# Reading a minibinder interface, side chain by side chain

Our target was a bacterial four helix bundle protein.

Target sequence: MADGNNIVKEKAEKFAIRIVKCSRFIRETKREYSLADQLLRCGTSIGANLYEAEFAQSKADFISKMSIALKEASETKYWLWLLHSTDILEDKIYYSMNTDLKNIISLLVSILRSLKGVDSKK

Starting binder: SFSDKQLEEHMTVLDDFALQVKKLKDAGATQAELDAFLENYVEQVKANYNFDDDQIQTLISILFYLKRWL

Predicted structure:
């Protein structure tokens, strides 16, 4: 049965594309390779963990994959902040990407809270 | 994206949905009954809240995760 649209996964896919382009910009224009690699790894891992969650074997496995995605999103927030604070990433790009990331974080938190909240309500 | 008021409404919807799904599953609801419940619930959300199409689709995706894993 078709389960409908997967907007959460779609948002992570679009963000990953932006991360790839941003990482290339930082490498090629700012000549910053180490921080670009860190941003690339964690920023694309959000979607990768959502893809793994689609094949979760249990509720606990699903929560684990979503939690890893959230941890990667939190780390991505740190690298974006650092790149911006060191003047490598300009204001407009930083705030735009940070907004996209905040939306993804909010969705991940909502899902995890709802799944865990029902379990802890005994 | 949601405004601050819409985020509060969003969480209220998720909490209510989760509770009702758990109640239905505990009562032995079939997969077909849960699917019908989700469809009807989404129509109620559309009627009772001022969410745009993108916000509704985002909500549907989350509700689907909750229906599957609760």
């Amino acid at each position: 049965m078709a389960d409908g649209n997967n907007i959460v996964k779609e948002k992570a896919e679009k963000f990953a594309i932006r991360i790839v382009k941003c990482s290339r910009f930082i490498r090629e224009t700012k000549r910053e390779y180490s921080l670009a690699d860190q941003l690339l790894r964690c920023g694309t891992s959000i979607g990768a963990n959502l893809y793994e969650a689609e094949f979760a074997q249990s509720k606990a496995d699903f929560i684990s994959k979503m939690s890893i995605a959230l941890k990667e999103a939190s780390e991505t927030k740190y690298w974006l902040w650092l790149l911006h604070s060191t003047d490598i990433l300009e204001d407009k790009i930083y705030y735009s990407m940070n907004t996209d990331l905040k939306n993804i974080i909010s969705l991940l938190v909502s899902i995890l809270r709802s799944l865990k909240g029902v379990d802890s309500k005994k | 994206s949601f405004s601050d008021k819409q985020l509060e409404e969003h969480m209220t919807v998720l909490d209510d949905f989760a509770l009702q799904v758990k109640k239905l599953k505990d009562a032995g609801a079939t997969q077909a009954e849960l699917d019908a419940f989700l469809e009807n619930y989404v129509e109620q959300v559309k009627a009772n809240y001022n969410f745009d199409d993108d916000q509704i689709q985002t909500l549907i995706s989350i509700l689907f995760y909750l229906k599957r894993w609760l």

Every structure and every change in binding here came from computer prediction, not from laboratory measurement.

## Step 1: L7M+L14N

We begin on the binder's first helix, where L7 grazed target S106 and L14 rested against target S110. L7M+L14N rendered the binder more potent in the prediction, and both mutations were kept.

M7 still only brushed S106, but N14 now hydrogen-bonded to S110. An amide probably suited that hydroxyl better than leucine did, although the two mutations were not assessed separately.

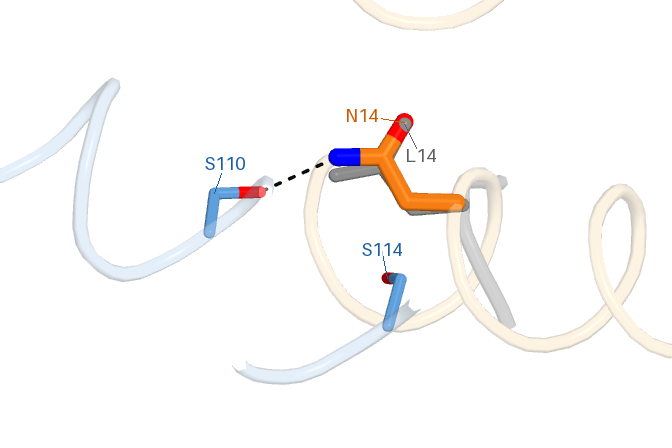
Binder L14N near target S110 and S114, with the old side chain gray, the new one orange and target residues blue. Only one of the repeated predictions is pictured each time, with dashes for its possible hydrogen bonds; some don't hold up in repeat predictions, and the text doesn't count them.

## Step 2: L19F+L59T

Binder L19 lay against target V118 and K121, while L59, on the third helix, had no lasting partner. The thing to know about L19F+L59T is that it strengthened the predicted interaction, so it was carried forward.

F19 merely skimmed V118, and T59 made no stable contact, which hardly explains the gain. The effect may have been indirect: binder D54 acquired a salt bridge to target K11, and binder I62 reached target V8 and L107.

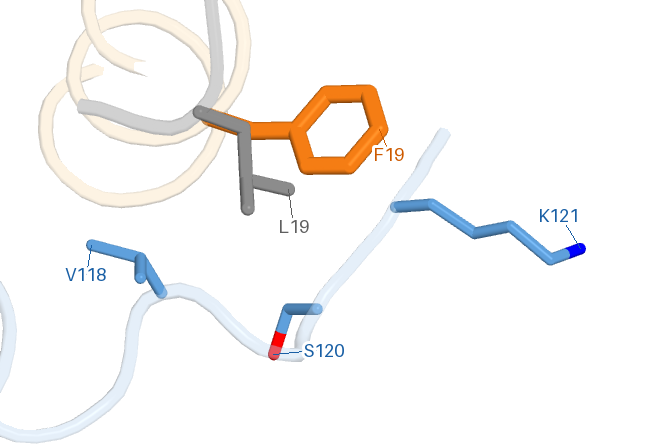
Binder L19F near target V118 and K121.

## Step 3: F19Q+S61L

Binder F19 skimmed target V118, while S61, on the third helix, sat against target N6 and I7 and hydrogen-bonded to the I7 backbone. Applied to the best design so far, F19Q+S61L disfavored predicted binding and was dropped.

Q19 lost touch with the target. L61 added contact with target V8 but gave up the hydrogen bond, and the binder shifted, breaking its N14 bond to target S110. Leucine may have been too bulky for a site suited to a small hydroxyl.

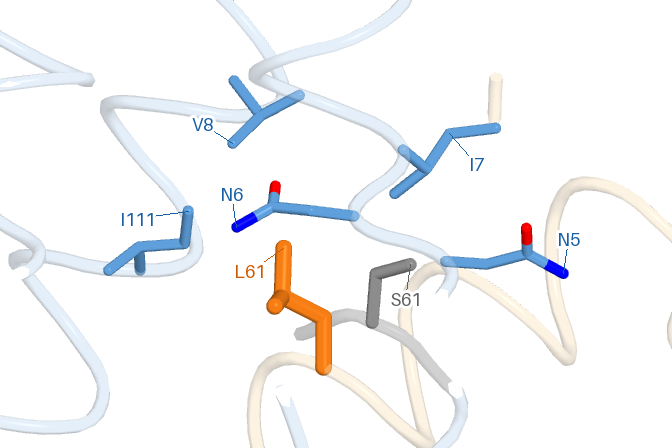
Binder S61L near target N6, I7 and V8.

## Step 4: N14S+Q57R

Binder N14 bonded to target S110, and Q57, on the third helix, leaned on target I7. N14S+Q57R likely left complex formation unaffected, according to the model, and was not adopted.

S14 bonded to target S114 instead, while R57 kept I7 and formed a salt bridge with target E10. Exposed charges are already well solvated, so pairing them may have earned little.

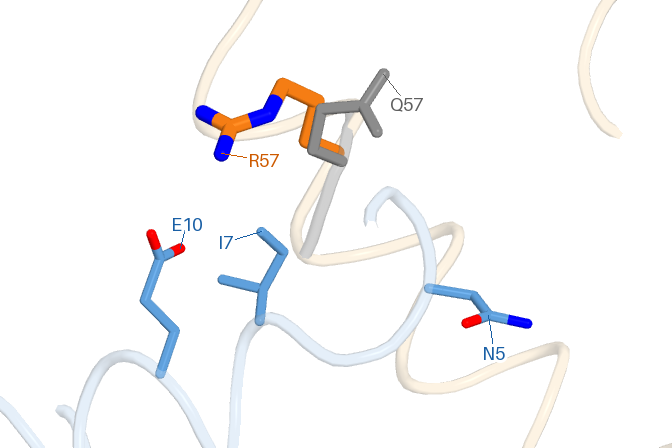
Binder Q57R near target I7 and E10.

## Step 5: Q57L+W69Y

Binder Q57 touched target I7, and W69, late in the third helix, spread across target A56, S58, K59 and F62. As a variant of the best design so far, Q57L+W69Y was predicted to be about equally effective, and was set aside.

L57 retained I7. Y69 held only A56 and F62, suggesting that a smaller aromatic ring could supply much of the useful packing.

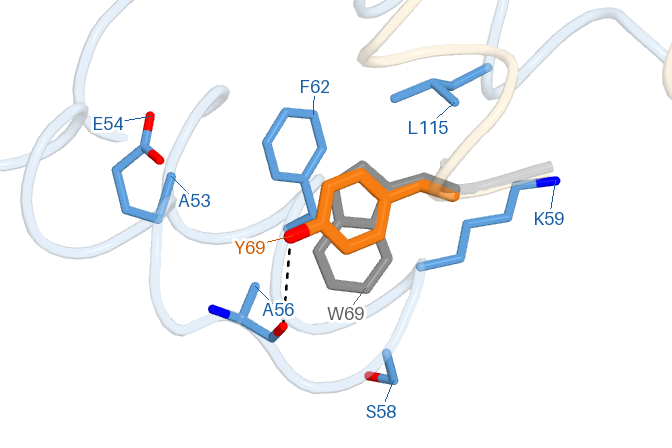
Binder W69Y near target A56, S58, K59 and F62.

## Step 6: F19E

Back on the first helix, binder F19 had just its glancing contact with target V118. F19E rendered the modelled binder neither more nor less potent, so phenylalanine stayed.

E19 brushed target V118 and K121. When an aromatic ring can give way to a charge with so little effect, the position is probably peripheral.

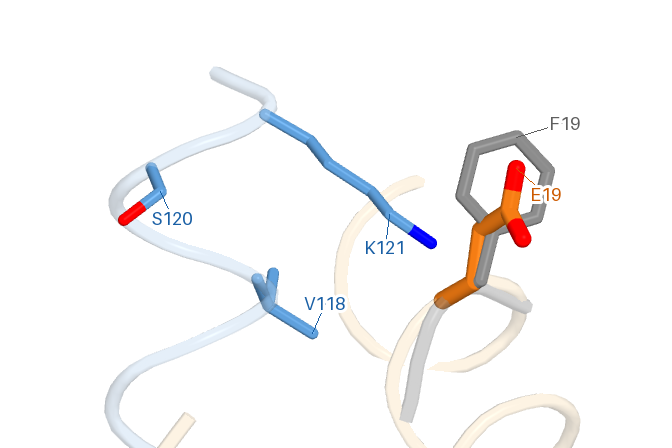
Binder F19E near target V118, S120 and K121.

## Step 7: L70A

L70, in the binder's terminal loop, nestled against target L115 and V118. The point about L70A is that it strengthened the computed interaction, and it joined the best design so far.

A70 only grazed target K59 and L115, but binder W69 now reached L115, and the backbone of binder D15 bonded to target S114. Trimming the leucine plausibly let the neighboring tryptophan settle in.

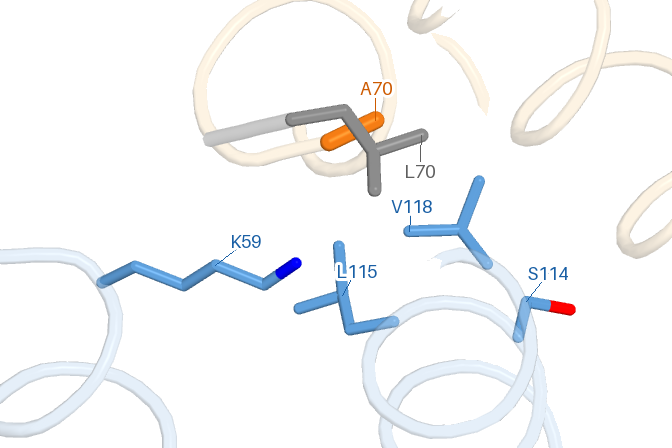
Binder L70A near target K59, L115 and V118.

## Step 8: N14L+I62Y

Binder N14 bonded to target S110, while I62, midway along the third helix, sat among target V8, L107 and I111. Applied to the best design so far, N14L+I62Y strongly disfavored predicted binding and was discarded.

L14 touched S110 without a hydrogen bond. Y62 kept isoleucine's neighbors and even bonded to the L107 backbone. A large ring with a polar tip may have fitted this greasy patch poorly, though the lost N14 bond could also have mattered.

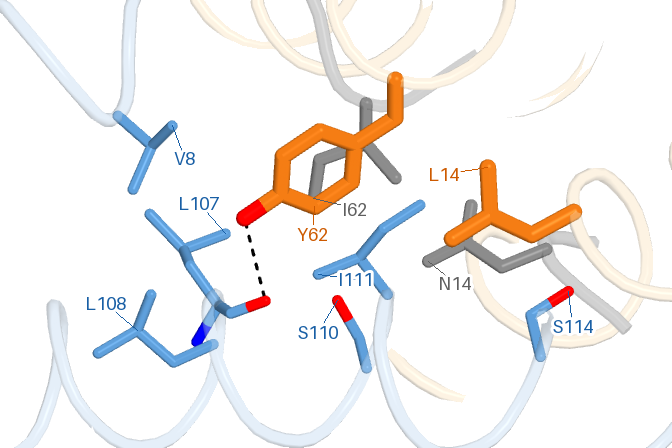
Binder N14L+I62Y near target V8, L107, S110 and I111.

## Step 9: M11Q+D54E+F64R

On the binder's first helix, M11 lay against target S110 and R113. On its third, D54 paired with target K11, and F64 touched target M1. M11Q+D54E+F64R likely favored complex formation, the model indicated, and all three were kept.

Q11 preserved methionine's packing and added hydrogen bonds to target S110 and S114. Binder E54 maintained the salt bridge, and R64 met target D3. Matching an amide to those serines is an attractive explanation, but we cannot divide the credit.

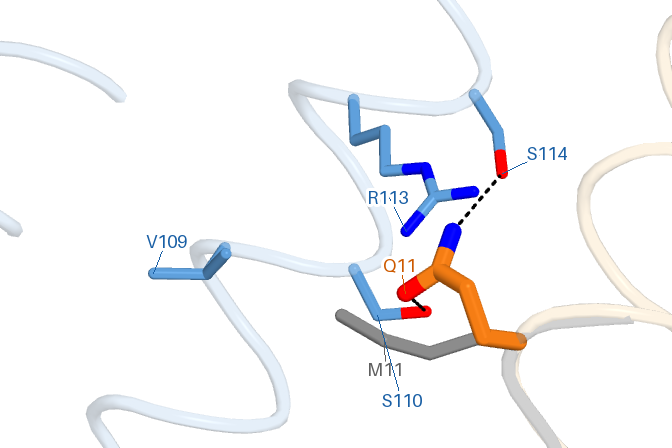
Binder M11Q near target S110, R113 and S114.

## Step 10: R64K

Binder R64 rested against target D3. The R64K variant was computed to bind about as effectively as the best design so far, and arginine remained.

K64 formed a salt bridge with D3. Either long, positive side chain apparently served beside this acidic loop residue.

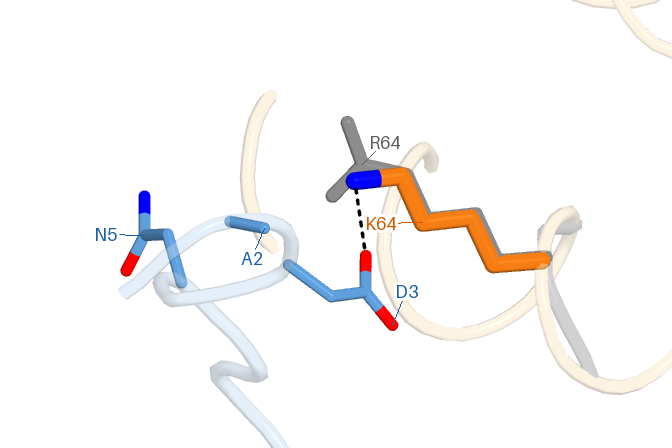
Binder R64K near target A2, D3 and N5.

## Step 11: Q57R+W69Y

Binder Q57 touched target I7, and W69 now covered target A56, S58, K59, F62 and L115. Q57R+W69Y rendered the binder less potent in the prediction and was rejected.

R57 again paired with target E10, while Y69 bonded to the A56 backbone but lost K59. Each mutation had appeared earlier in a neutral pair, so the cost may have depended on their combination or on the mutations adopted since.

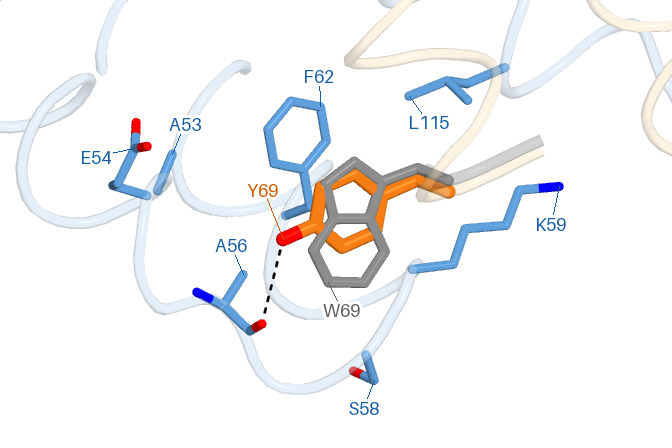
Binder W69Y near target A56, K59, F62 and L115.

## Step 12: D15P

Binder D15, within the first helix, formed a salt bridge with target R113 and bonded to target S114 through both backbone and side chain. What matters about D15P is that it weakened the predicted interaction, so aspartate stayed.

P15 scarcely reached S114, and binder Q11 lost its bonds to target S110 and S114. Proline probably distorted the helix, spreading the damage to the preceding turn.

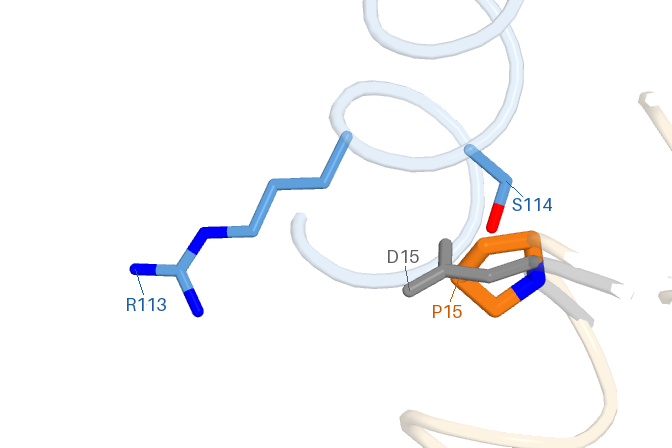
Binder D15P near target R113 and S114.

## Step 13: M7E+W69Q

Binder M7 lay on target S106, while W69 covered the patch around target A56 and F62. Applied to the best design so far, M7E+W69Q sharply disfavored modelled binding and was dropped.

The binder adopted a different pose, with E7 lacking a steady partner and Q69 just grazing A56. Losing the aromatic anchor seems a likely cause, although the new charge at position 7 may have contributed.

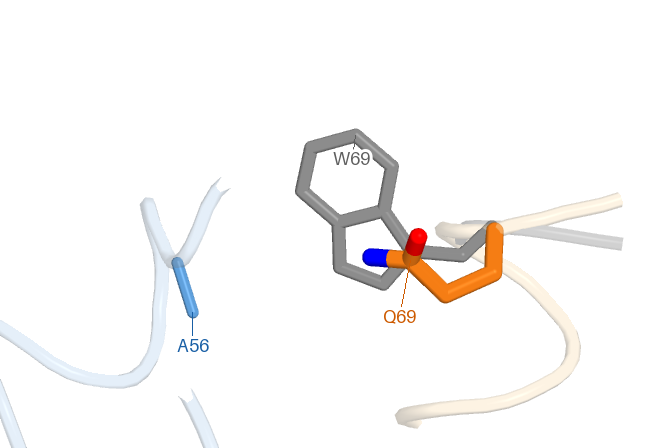
Binder W69Q near target A56, with the old binder laid onto the new pose.

## Step 14: M7Q+Y65E

Binder M7 touched target S106. Y65, on the third helix, hydrogen-bonded to target N6 and also pressed against target V8, F62 and I111. M7Q+Y65E likely disfavored complex formation, by the model's estimate, and was not kept.

Q7 bonded to S106, but E65 only skimmed N6 and F62, and nearby binder residues lost contacts too. Glutamate was presumably a poor substitute for a ring on this largely hydrophobic surface, though its effect was not isolated.

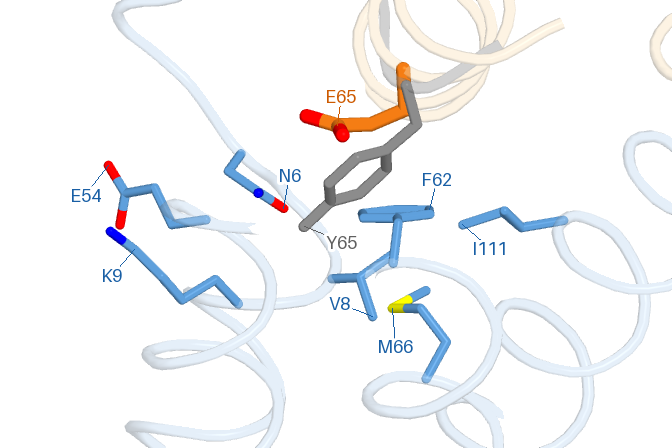
Binder Y65E near target N6, V8, F62 and I111.

## Step 15: D15L+F19E+R64K

Binder D15 engaged target R113 and S114, F19 brushed target V118, and R64 met target D3. As a variant of the best design so far, D15L+F19E+R64K was expected to bind about equally well, and was passed over.

L15 lost the salt bridge but kept the backbone bond, lying against target S114 and G117. E19 paired with target K121, and K64 grazed target A2. An intact helix may have mattered more than charge at position 15, or the new salt bridge may have compensated.

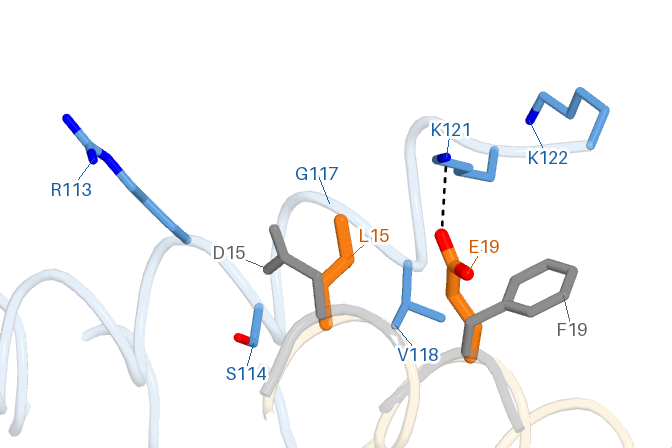
Binder D15L+F19E near target R113, S114, G117 and K121.

## Step 16: Y65W+W69Y

Binder Y65 and W69 shared target F62, with Y65 also bonding to target N6 and W69 reaching target L115. Y65W+W69Y left the binder's predicted potency about the same, and neither mutation was retained.

W65 lost the N6 bond but extended to target K9 and M66. Y69 gave up L115 and bonded to the backbone of target A56. Keeping both positions aromatic probably preserved the essential packing.

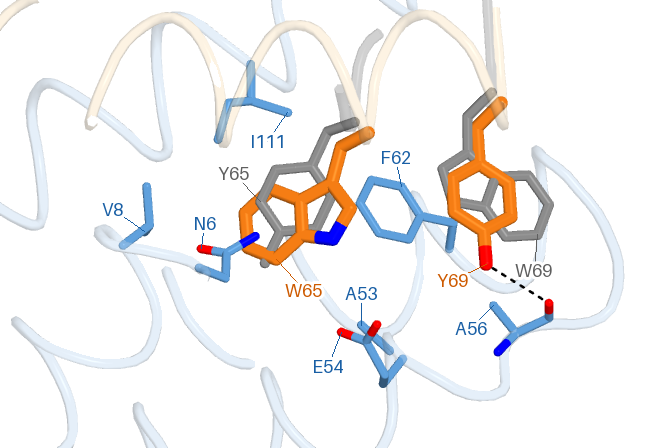
Binder Y65W+W69Y near target N6, V8, A56 and F62.

## What this target wants from a binder

The best design overall came from step 9 and was predicted to bind far better than the start. It carried L7M+M11Q+L14N+L19F+D54E+L59T+F64R+L70A.

Final binder: SFSDKQMEEHQTVNDDFAFQVKKLKDAGATQAELDAFLENYVEQVKANYNFDDEQIQTTISILRYLKRWA

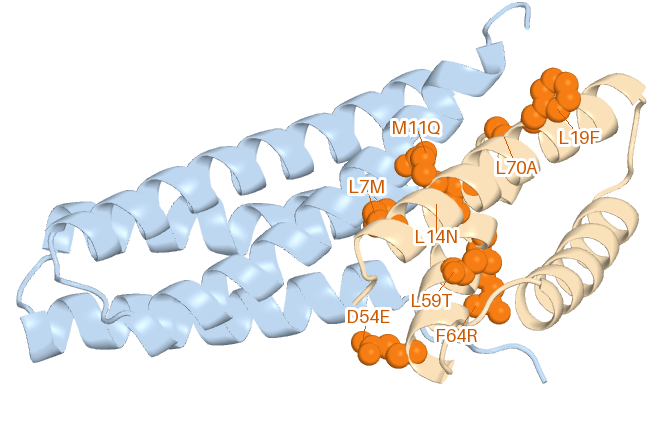
The final complex, with the target pale blue, the binder pale orange and side chains that differ from the start as orange spheres.

The predictions favored two helices with different chemistry. On the binder's first, amides at 11 and 14 suited target S110 and S114, while D15 paired with target R113 but appeared replaceable.

On the third, they favored a small hydroxyl at 61 for the target's I7 backbone, isoleucine at 62 for target V8, L107 and I111, and aromatic rings at 65 and 69 around target F62. An acid at binder 54 complemented target K11, and alanine did better than leucine at the binder's end.

They argued against proline at 15 and, less certainly because these mutations came in pairs, against extra bulk at 61 or 62, leucine at 14, and polar, nonaromatic residues at 65 or 69. Variants with added salt bridges from binder 19, 57 or 64 brought no predicted gain.